Researcher: A lone tyrosine stands out among the aliphatic and polar side chains of this site, on a phage protein from Coprobacillaceae.

The target sequence is: MELTINNQVYEFKAGIGFLRDANKRIQQKIEGTDRVKDVGLQYLIAGIIDGEIEDLIDTLDLMNKGCAPRLTKKQIENYIEEVEDIDKLFDEVLGFLKNANVSKRITKDLLRRVEEARKNQ

The starting 64-residue minibinder is: QNLEEDPLVSAKLILMLINVVEDLGSDDPDEIVRELREYIRENVEDGEEFSIEFLYKLYREMKQ

The predicted pose of the binder on its target:
């Protein structure tokens, strides 16, 4: 995925590095045990579905982290503040996550469950 | 935004419910998620914030 920001093209990748970095953001203790599971990617995807701007910023930052040229988080924040169609940007990021090998099953499963919940209520 | 009409359909809450239910090892996790959402709708005040720990508590109440 690519974005043009201040007349420069930046790349965004949803690879193994993205998967690891996203998951490490949140650890959830498994009730009644000493084990934890890394669930950060799932919660970023949920935030994108819900239209949460903080999760959009963090997702773009992590997807660009392994790419050149590198964006700062501040540059991403400024871009989001001025983008013409923020809803289109959410849709583009969600579509990218839906097709990337590391995130597509999680994204499609969560979308299915959300759609079912919204239809029934 | 429009989740204010029914906050129980946010992707984050649905994901939290899935994570609670999957840790329980149920044979039919989707049914339990549906039951727990309905229990929340009937028994929890609007505007309540949810944590994983609180959802486990609600599940135990529902099954007692």

Modeller: That is the target's Tyr43, which faces the binder's first helix. All structures and outcomes here are computed, so real binding may differ. Each variant is compared with the parent, the best binder so far.

Researcher: Should I expect Leu3Asn to boost binding?

Modeller: No, expect no change. Leu3, in the binder's opening loop, rests against the target's Asp50, while asparagine finds no lasting partner. That contact appears dispensable.

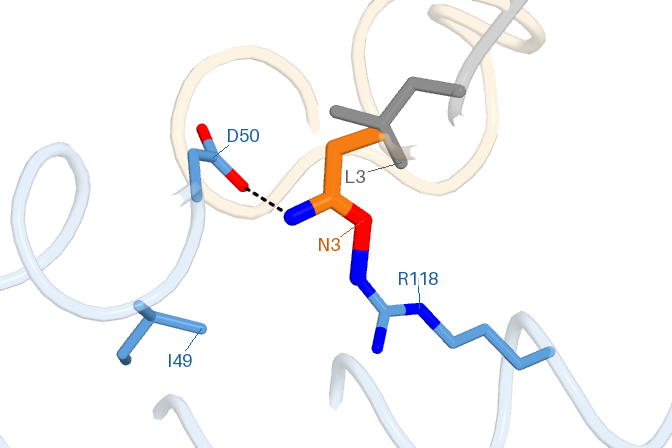
Leu3Asn near the target's Ile49, Asp50 and Arg118, with the old side chain gray, the new one orange and target residues blue. These views use one predicted model apiece and draw its polar contacts as dashes; only those that persist from model to model count as bonds in the text.

Researcher: Assume Asp6Glu/Ile18Met/Glu22Ala/Asp30Asn is introduced. Is binding predicted to drop?

Modeller: No, it's predicted to stay level. Loop position 6 still grazes the target's Gln121, and methionine lies against the target's Arg113 as isoleucine does. Ala22 loses a faint contact with that arginine, and Asn30 loses a salt bridge to it. New backbone hydrogen bonds from the loop to Gln121 may compensate.

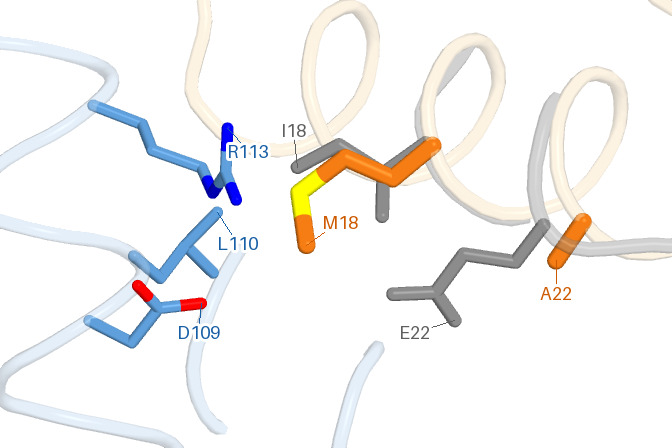
Ile18Met and Glu22Ala beside the target's Asp109, Leu110 and Arg113.

Researcher: With Ala11Glu, does the binder become less sticky?

Modeller: Yes, far less sticky in the prediction, which finds no reliable binding arrangement. Ala11, in the first helix, sits against the target's Ala46 and Ile49, and its backbone hydrogen-bonds to the target's Asp50. Glutamate probably crowds this snug spot and brings a negative charge close to another.

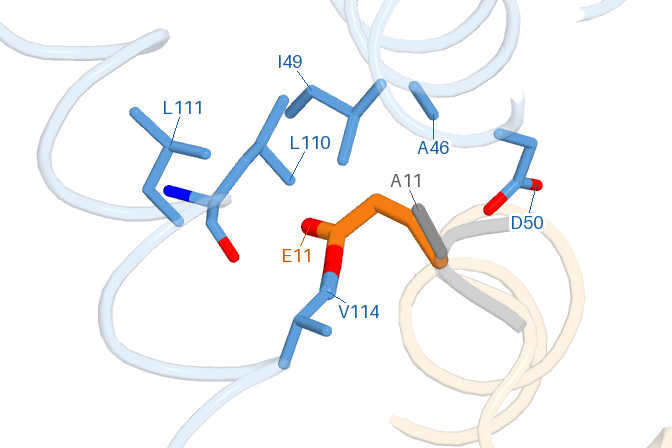
Ala11Glu among the target's Ala46, Ile49, Asp50, Leu110, Leu111 and Val114.

Researcher: Is Ser10Gln a favourable change?

Modeller: It's predicted to be neutral. Just before the first helix, the longer glutamine leans on the target's Asp50, which serine only brushes. The binder's Leu3 meanwhile leaves Asp50, and the parent stays.

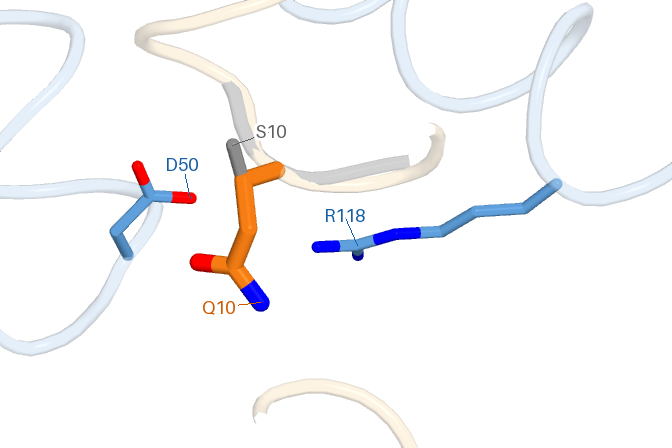
Ser10Gln near the target's Asp50 and Arg118.

Researcher: Would Ser10Gly/Ile14Gln/Met16Gln/Arg41Ile boost binding?

Modeller: No, expect much the same binding. Gly10 remains marginal, and Ile41 loses a faint contact with the target's Gln121. In the first helix, Gln14 keeps the target's Val114 while trading Ala117 for Arg113, and Gln16 takes over methionine's contact with Tyr43. Glutamine's methylene groups may supply enough packing at both positions.

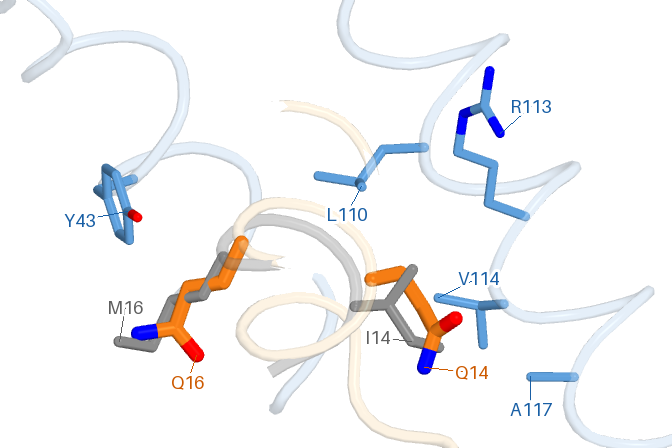
Ile14Gln and Met16Gln with the target's Tyr43, Leu110, Arg113, Val114 and Ala117.

Researcher: Suppose Asp23Trp is introduced. Does predicted binding drop?

Modeller: Yes, it drops. Asp23, late in the first helix, forms a salt bridge with the target's Lys37. Tryptophan lies against the target's Ile30 instead, and the binder's Asn19 loses its hydrogen bond to the target's Gln42. The bulky ring may disturb its neighbours.

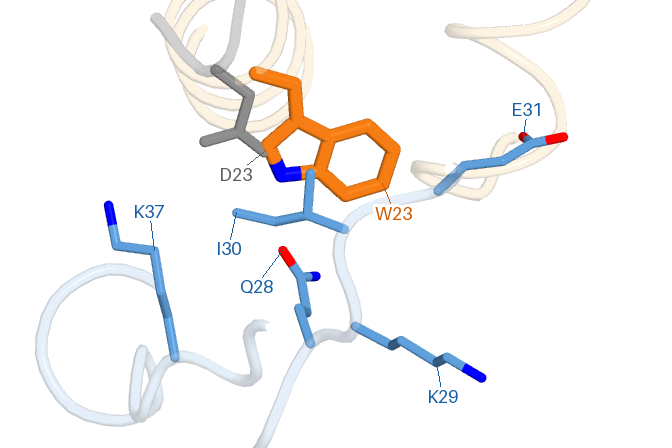
Asp23Trp beside the target's Gln28, Lys29, Ile30, Glu31 and Lys37.

Researcher: Does Leu3Gln/Ile18Tyr/Glu22Asp/Asp23Thr make the binder less sticky?

Modeller: No, it's modelled as about equally sticky. Gln3 lets go of the target's Asp50, and Tyr18 keeps the contact with the target's Arg113. The binder shifts, with Thr23 meeting the target's Ile30 and Asp22 taking over the salt bridge to the target's Lys37. One acid apparently stands in for its neighbour.

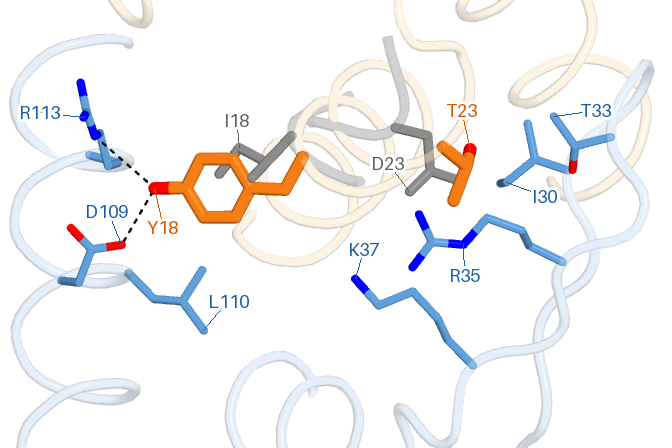
Asp23Thr and Ile18Tyr with the target's Ile30, Thr33, Arg35, Lys37, Asp109, Leu110 and Arg113.

Researcher: Is Asp23Ser favourable?

Modeller: The prediction is neutral. Serine gives up the bridge to the target's Lys37 and only skims its Glu31, while the binder's Glu22 pairs with the target's Arg113. The Lys37 bridge therefore seems expendable, which points to bulk as tryptophan's problem.

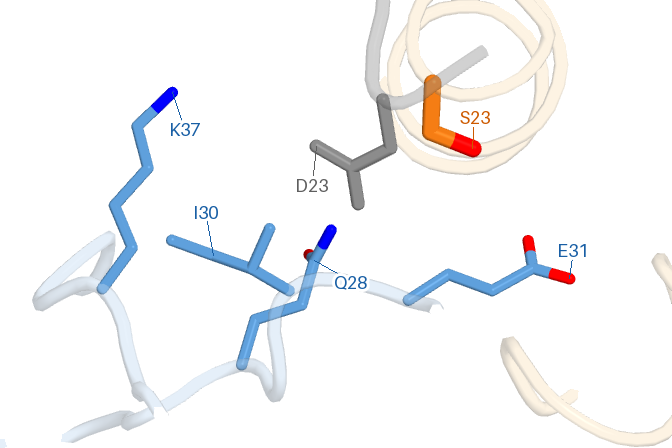
Asp23Ser near the target's Gln28, Ile30, Glu31 and Lys37.

Researcher: Should I expect a boost from Asp30Val?

Modeller: No, expect a decline. Asp30, in the binder's second helix, pairs with the target's Arg113, whereas valine has no stable partner. The binder's Asn19 also loses the target's Gln42, and its Arg37 leaves the target's Ala117. Since Asn30 is tolerated in combination, lost charge may not be the whole cause. Branched, nonpolar valine may suit this helix position poorly.

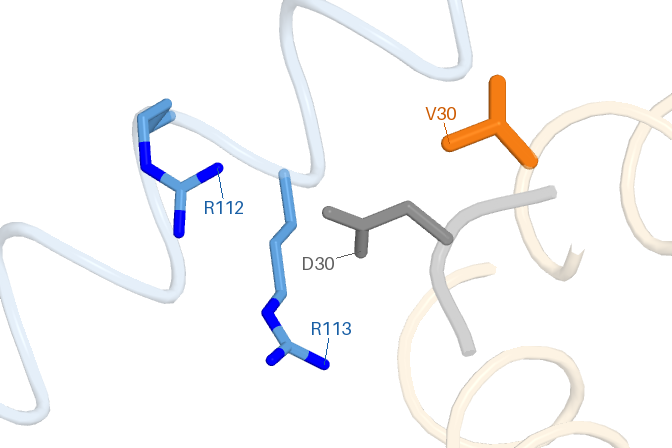
Asp30Val opposite the target's Arg112 and Arg113.

Researcher: Assume Asn19Leu is introduced. Is binding predicted to fall?

Modeller: No, it's predicted to rise. Asn19, in the first helix, hydrogen-bonds to the target's Gln42 and Tyr43. Leucine instead nestles against the target's Gln28, Val39 and Tyr43, with a backbone hydrogen bond to its Lys37. Covering the valine and the aromatic ring probably gains more than polar bonds that compete with water. This variant becomes the parent.

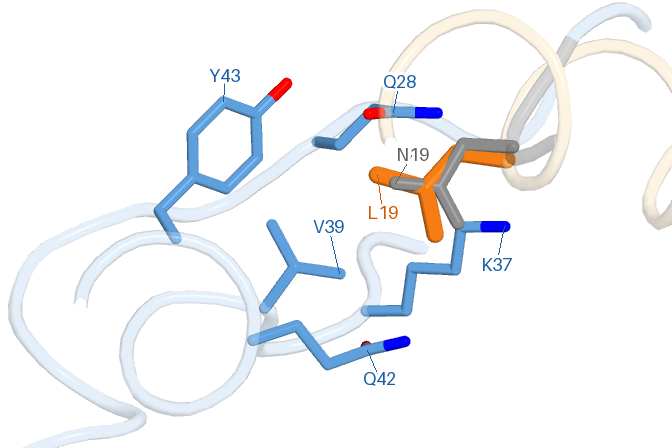
Asn19Leu among the target's Gln28, Lys37, Val39, Gln42 and Tyr43.

Researcher: With Val9Gly, is the binder less sticky?

Modeller: No, its predicted grip is about the same. Loop residue Val9 touches the target's Ala117 and Arg118. Glycine cannot pack like that but makes a backbone hydrogen bond to Arg118, so the main chain may be what matters here.

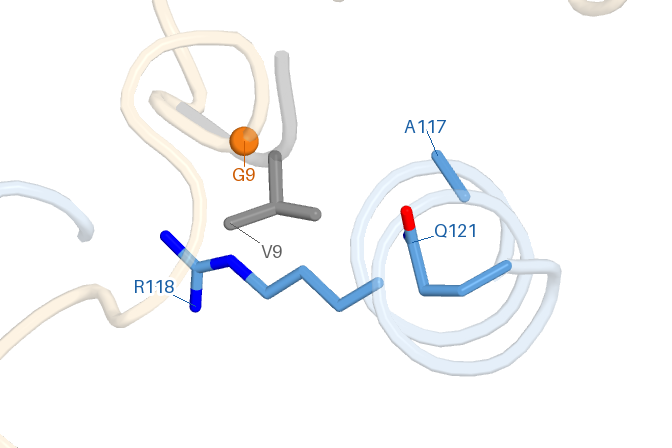
Val9Gly beside the target's Ala117, Arg118 and Gln121.

Researcher: Is Val9Ala/Ala11Trp/Ile52Gln/Arg60Asn favourable?

Modeller: No, it's predicted to be very unfavourable, with no dependable placement on the target. In the parent, Val9 meets the target's last helix, while third-helix Ile52 and Arg60 meet the target's Gln28 and Glu31. Tryptophan in Ala11's tight space against the target's Ala46 and Ile49 is the likeliest cause, though it isn't isolated.

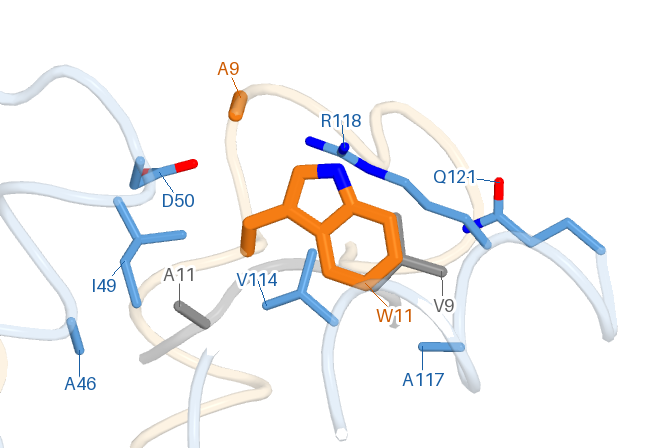
Ala11Trp and Val9Ala with the target's Ala46, Ile49, Asp50, Val114, Ala117, Arg118 and Gln121.

Researcher: Should Arg37Ile boost binding?

Modeller: Yes, a boost is likely. Both side chains reach from the binder's second helix to the target's Ala117, but compact, nonpolar isoleucine plausibly suits that methyl group better. The binder's Ala11 also gains the target's Val114, and its Ile14 gains the target's Arg118, though Val9 trades packing for a backbone hydrogen bond. The parent now carries Asn19Leu/Arg37Ile.

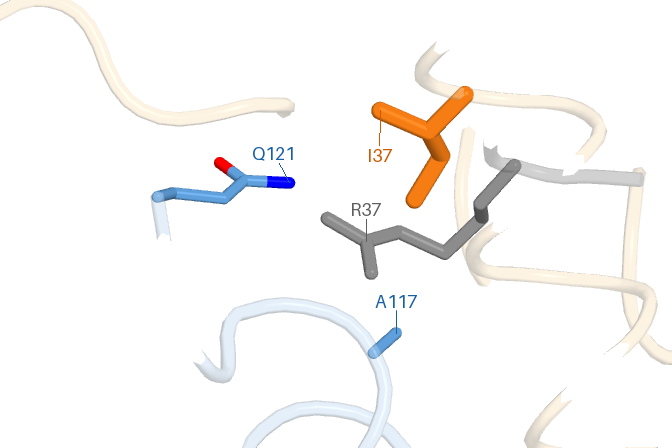
Arg37Ile near the target's Ala117 and Gln121.

Researcher: Suppose Leu3Tyr/Lys12Arg/Ile18Tyr/Tyr56Arg is introduced. Does predicted binding drop?

Modeller: Yes, steeply. Position 3 stays unengaged, Arg12 keeps lysine's contacts with the target's Tyr43 and Asp50, and Tyr18 still meets its Arg113. Arg56, in the third helix, loses tyrosine's contact with the target's Glu31. The binder shifts, separating its Ala11 and Leu15 from the target's Val114 and Ala46 respectively. The contacts don't reveal which change is responsible.

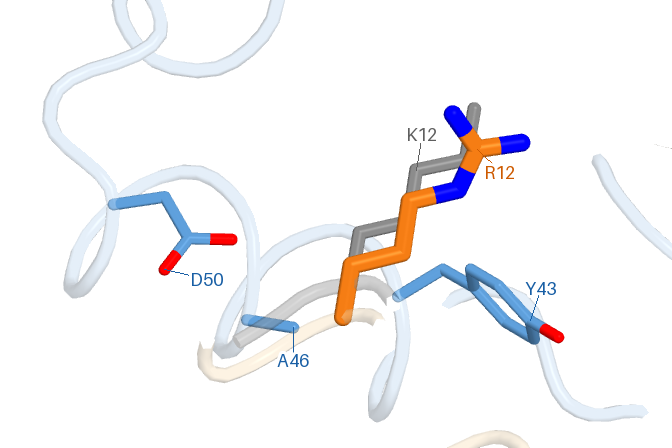
Lys12Arg beside the target's Tyr43, Ala46 and Asp50.

Researcher: Does Arg60Lys leave the binder less sticky?

Modeller: No, it's expected to be similarly sticky. Arginine's salt bridge from the third helix to the target's Glu31 fades to a glancing contact with the shorter lysine. That bridge seems to contribute little.

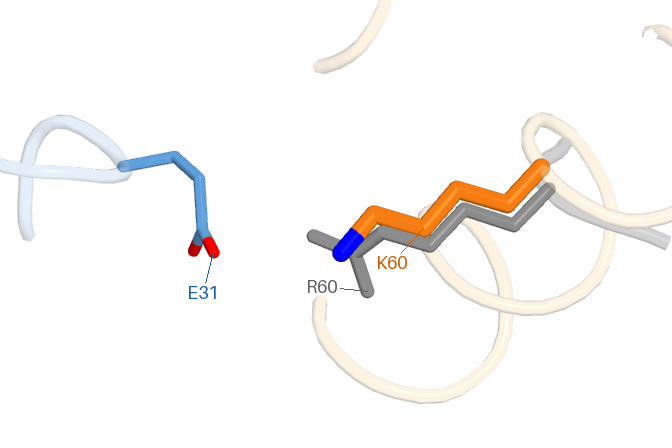
Arg60Lys opposite the target's Glu31.

Researcher: Is Ala11Ser/Ile14Asn/Leu15Ile/Leu19His favourable?

Modeller: No, it's strongly unfavourable in the prediction, and no convincing complex emerges. These first-helix positions normally cover the target's Val39, Tyr43, Ala46, Ile49, Leu110 and Val114. Making most of them polar while reshaping Leu15 probably spoils that hydrophobic face, but no single change can be blamed.

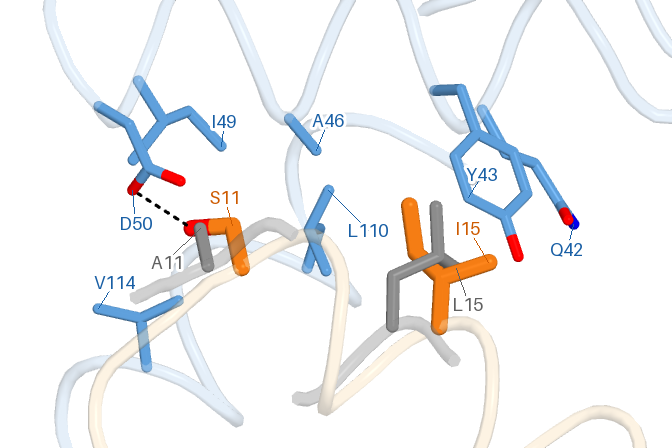
Ala11Ser and Leu15Ile with the target's Gln42, Tyr43, Ala46, Ile49, Asp50, Leu110 and Val114.

Researcher: Should I expect Leu15Tyr/Asp30Val/Ile37Phe/Arg60Tyr to boost binding?

Modeller: No, expect a large decline. Tyr15 keeps the target's Gln42 and Tyr43 but leaves its Ala46 and Leu110 for Val39, and the binder shifts. Phe37 still touches the target's Ala117, while Val30 loses salt bridges to the target's Arg112 and Arg113, and Tyr60 loses the one to Glu31. Asp30Val is already unfavourable alone, and extra bulk at 15 may add to it.

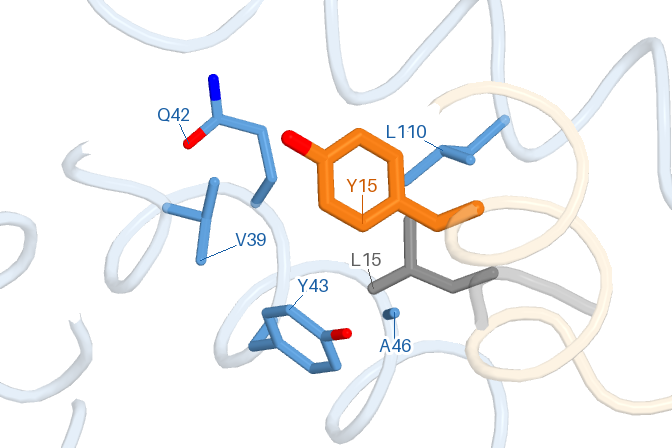
Leu15Tyr among the target's Val39, Gln42, Tyr43, Ala46 and Leu110.

Researcher: Assume Ile18Tyr/Val21Ala/Arg41Glu/Arg60Lys is introduced. Is binding predicted to drop?

Modeller: No, it's predicted to rise. Tyr18 lies against the target's Arg113, position 21 has no lasting target contact either way, Glu41 keeps arginine's hydrogen bond to the target's Gln121, and Lys60 only grazes the target's Glu31. The binder's Val9 also gains a hold on Gln121. A ring can pair well with arginine, but Tyr18 appears in neutral and weaker variants too, so the gain belongs to the combination, which is carried forward.

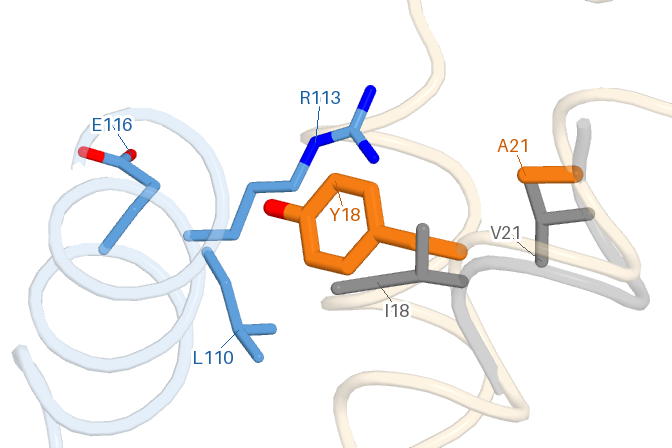
Ile18Tyr and Val21Ala near the target's Leu110, Arg113 and Glu116.

Researcher: Which design is best overall?

Modeller: The one carrying Ile18Tyr/Asn19Leu/Val21Ala/Arg37Ile/Arg41Glu/Arg60Lys, which is predicted to bind far better than the starting binder.

Its sequence is: QNLEEDPLVSAKLILMLYLVAEDLGSDDPDEIVRELIEYIEENVEDGEEFSIEFLYKLYKEMKQ

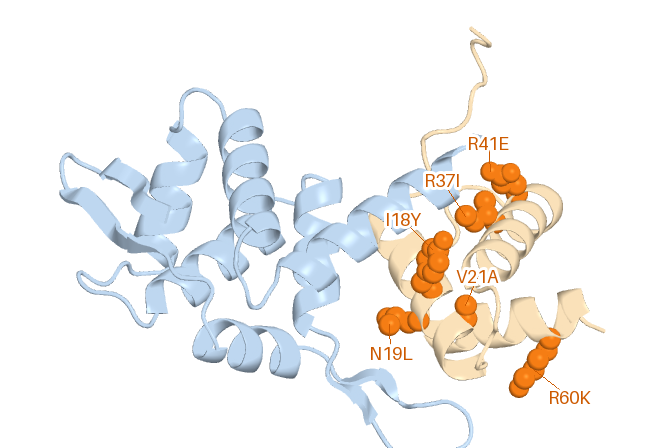
The final complex, with the target pale blue, the binder pale orange and side chains that differ from the start as orange spheres.

Researcher: What does this target want from a binder?

Modeller: The predictions favour a closely fitting, mostly nonpolar first helix. That means small Ala11 against the target's Ala46 and Ile49, Leu15 between its Tyr43 and Leu110, and Leu19 over its Val39 and Tyr43. The second helix does well with isoleucine at 37 against the target's Ala117.

Around that core, the best design keeps Lys12 near the target's Asp50 and Asp55, Asp30 near its Arg112, and Tyr18 and Glu22 by its Arg113. Binder positions 3, 9 and 10 look forgiving, and the salt bridges from 23 and 60 look optional. The predictions argue against glutamate or bulk at 11, tryptophan at 23, valine at 30, and making the first helix's central face broadly polar.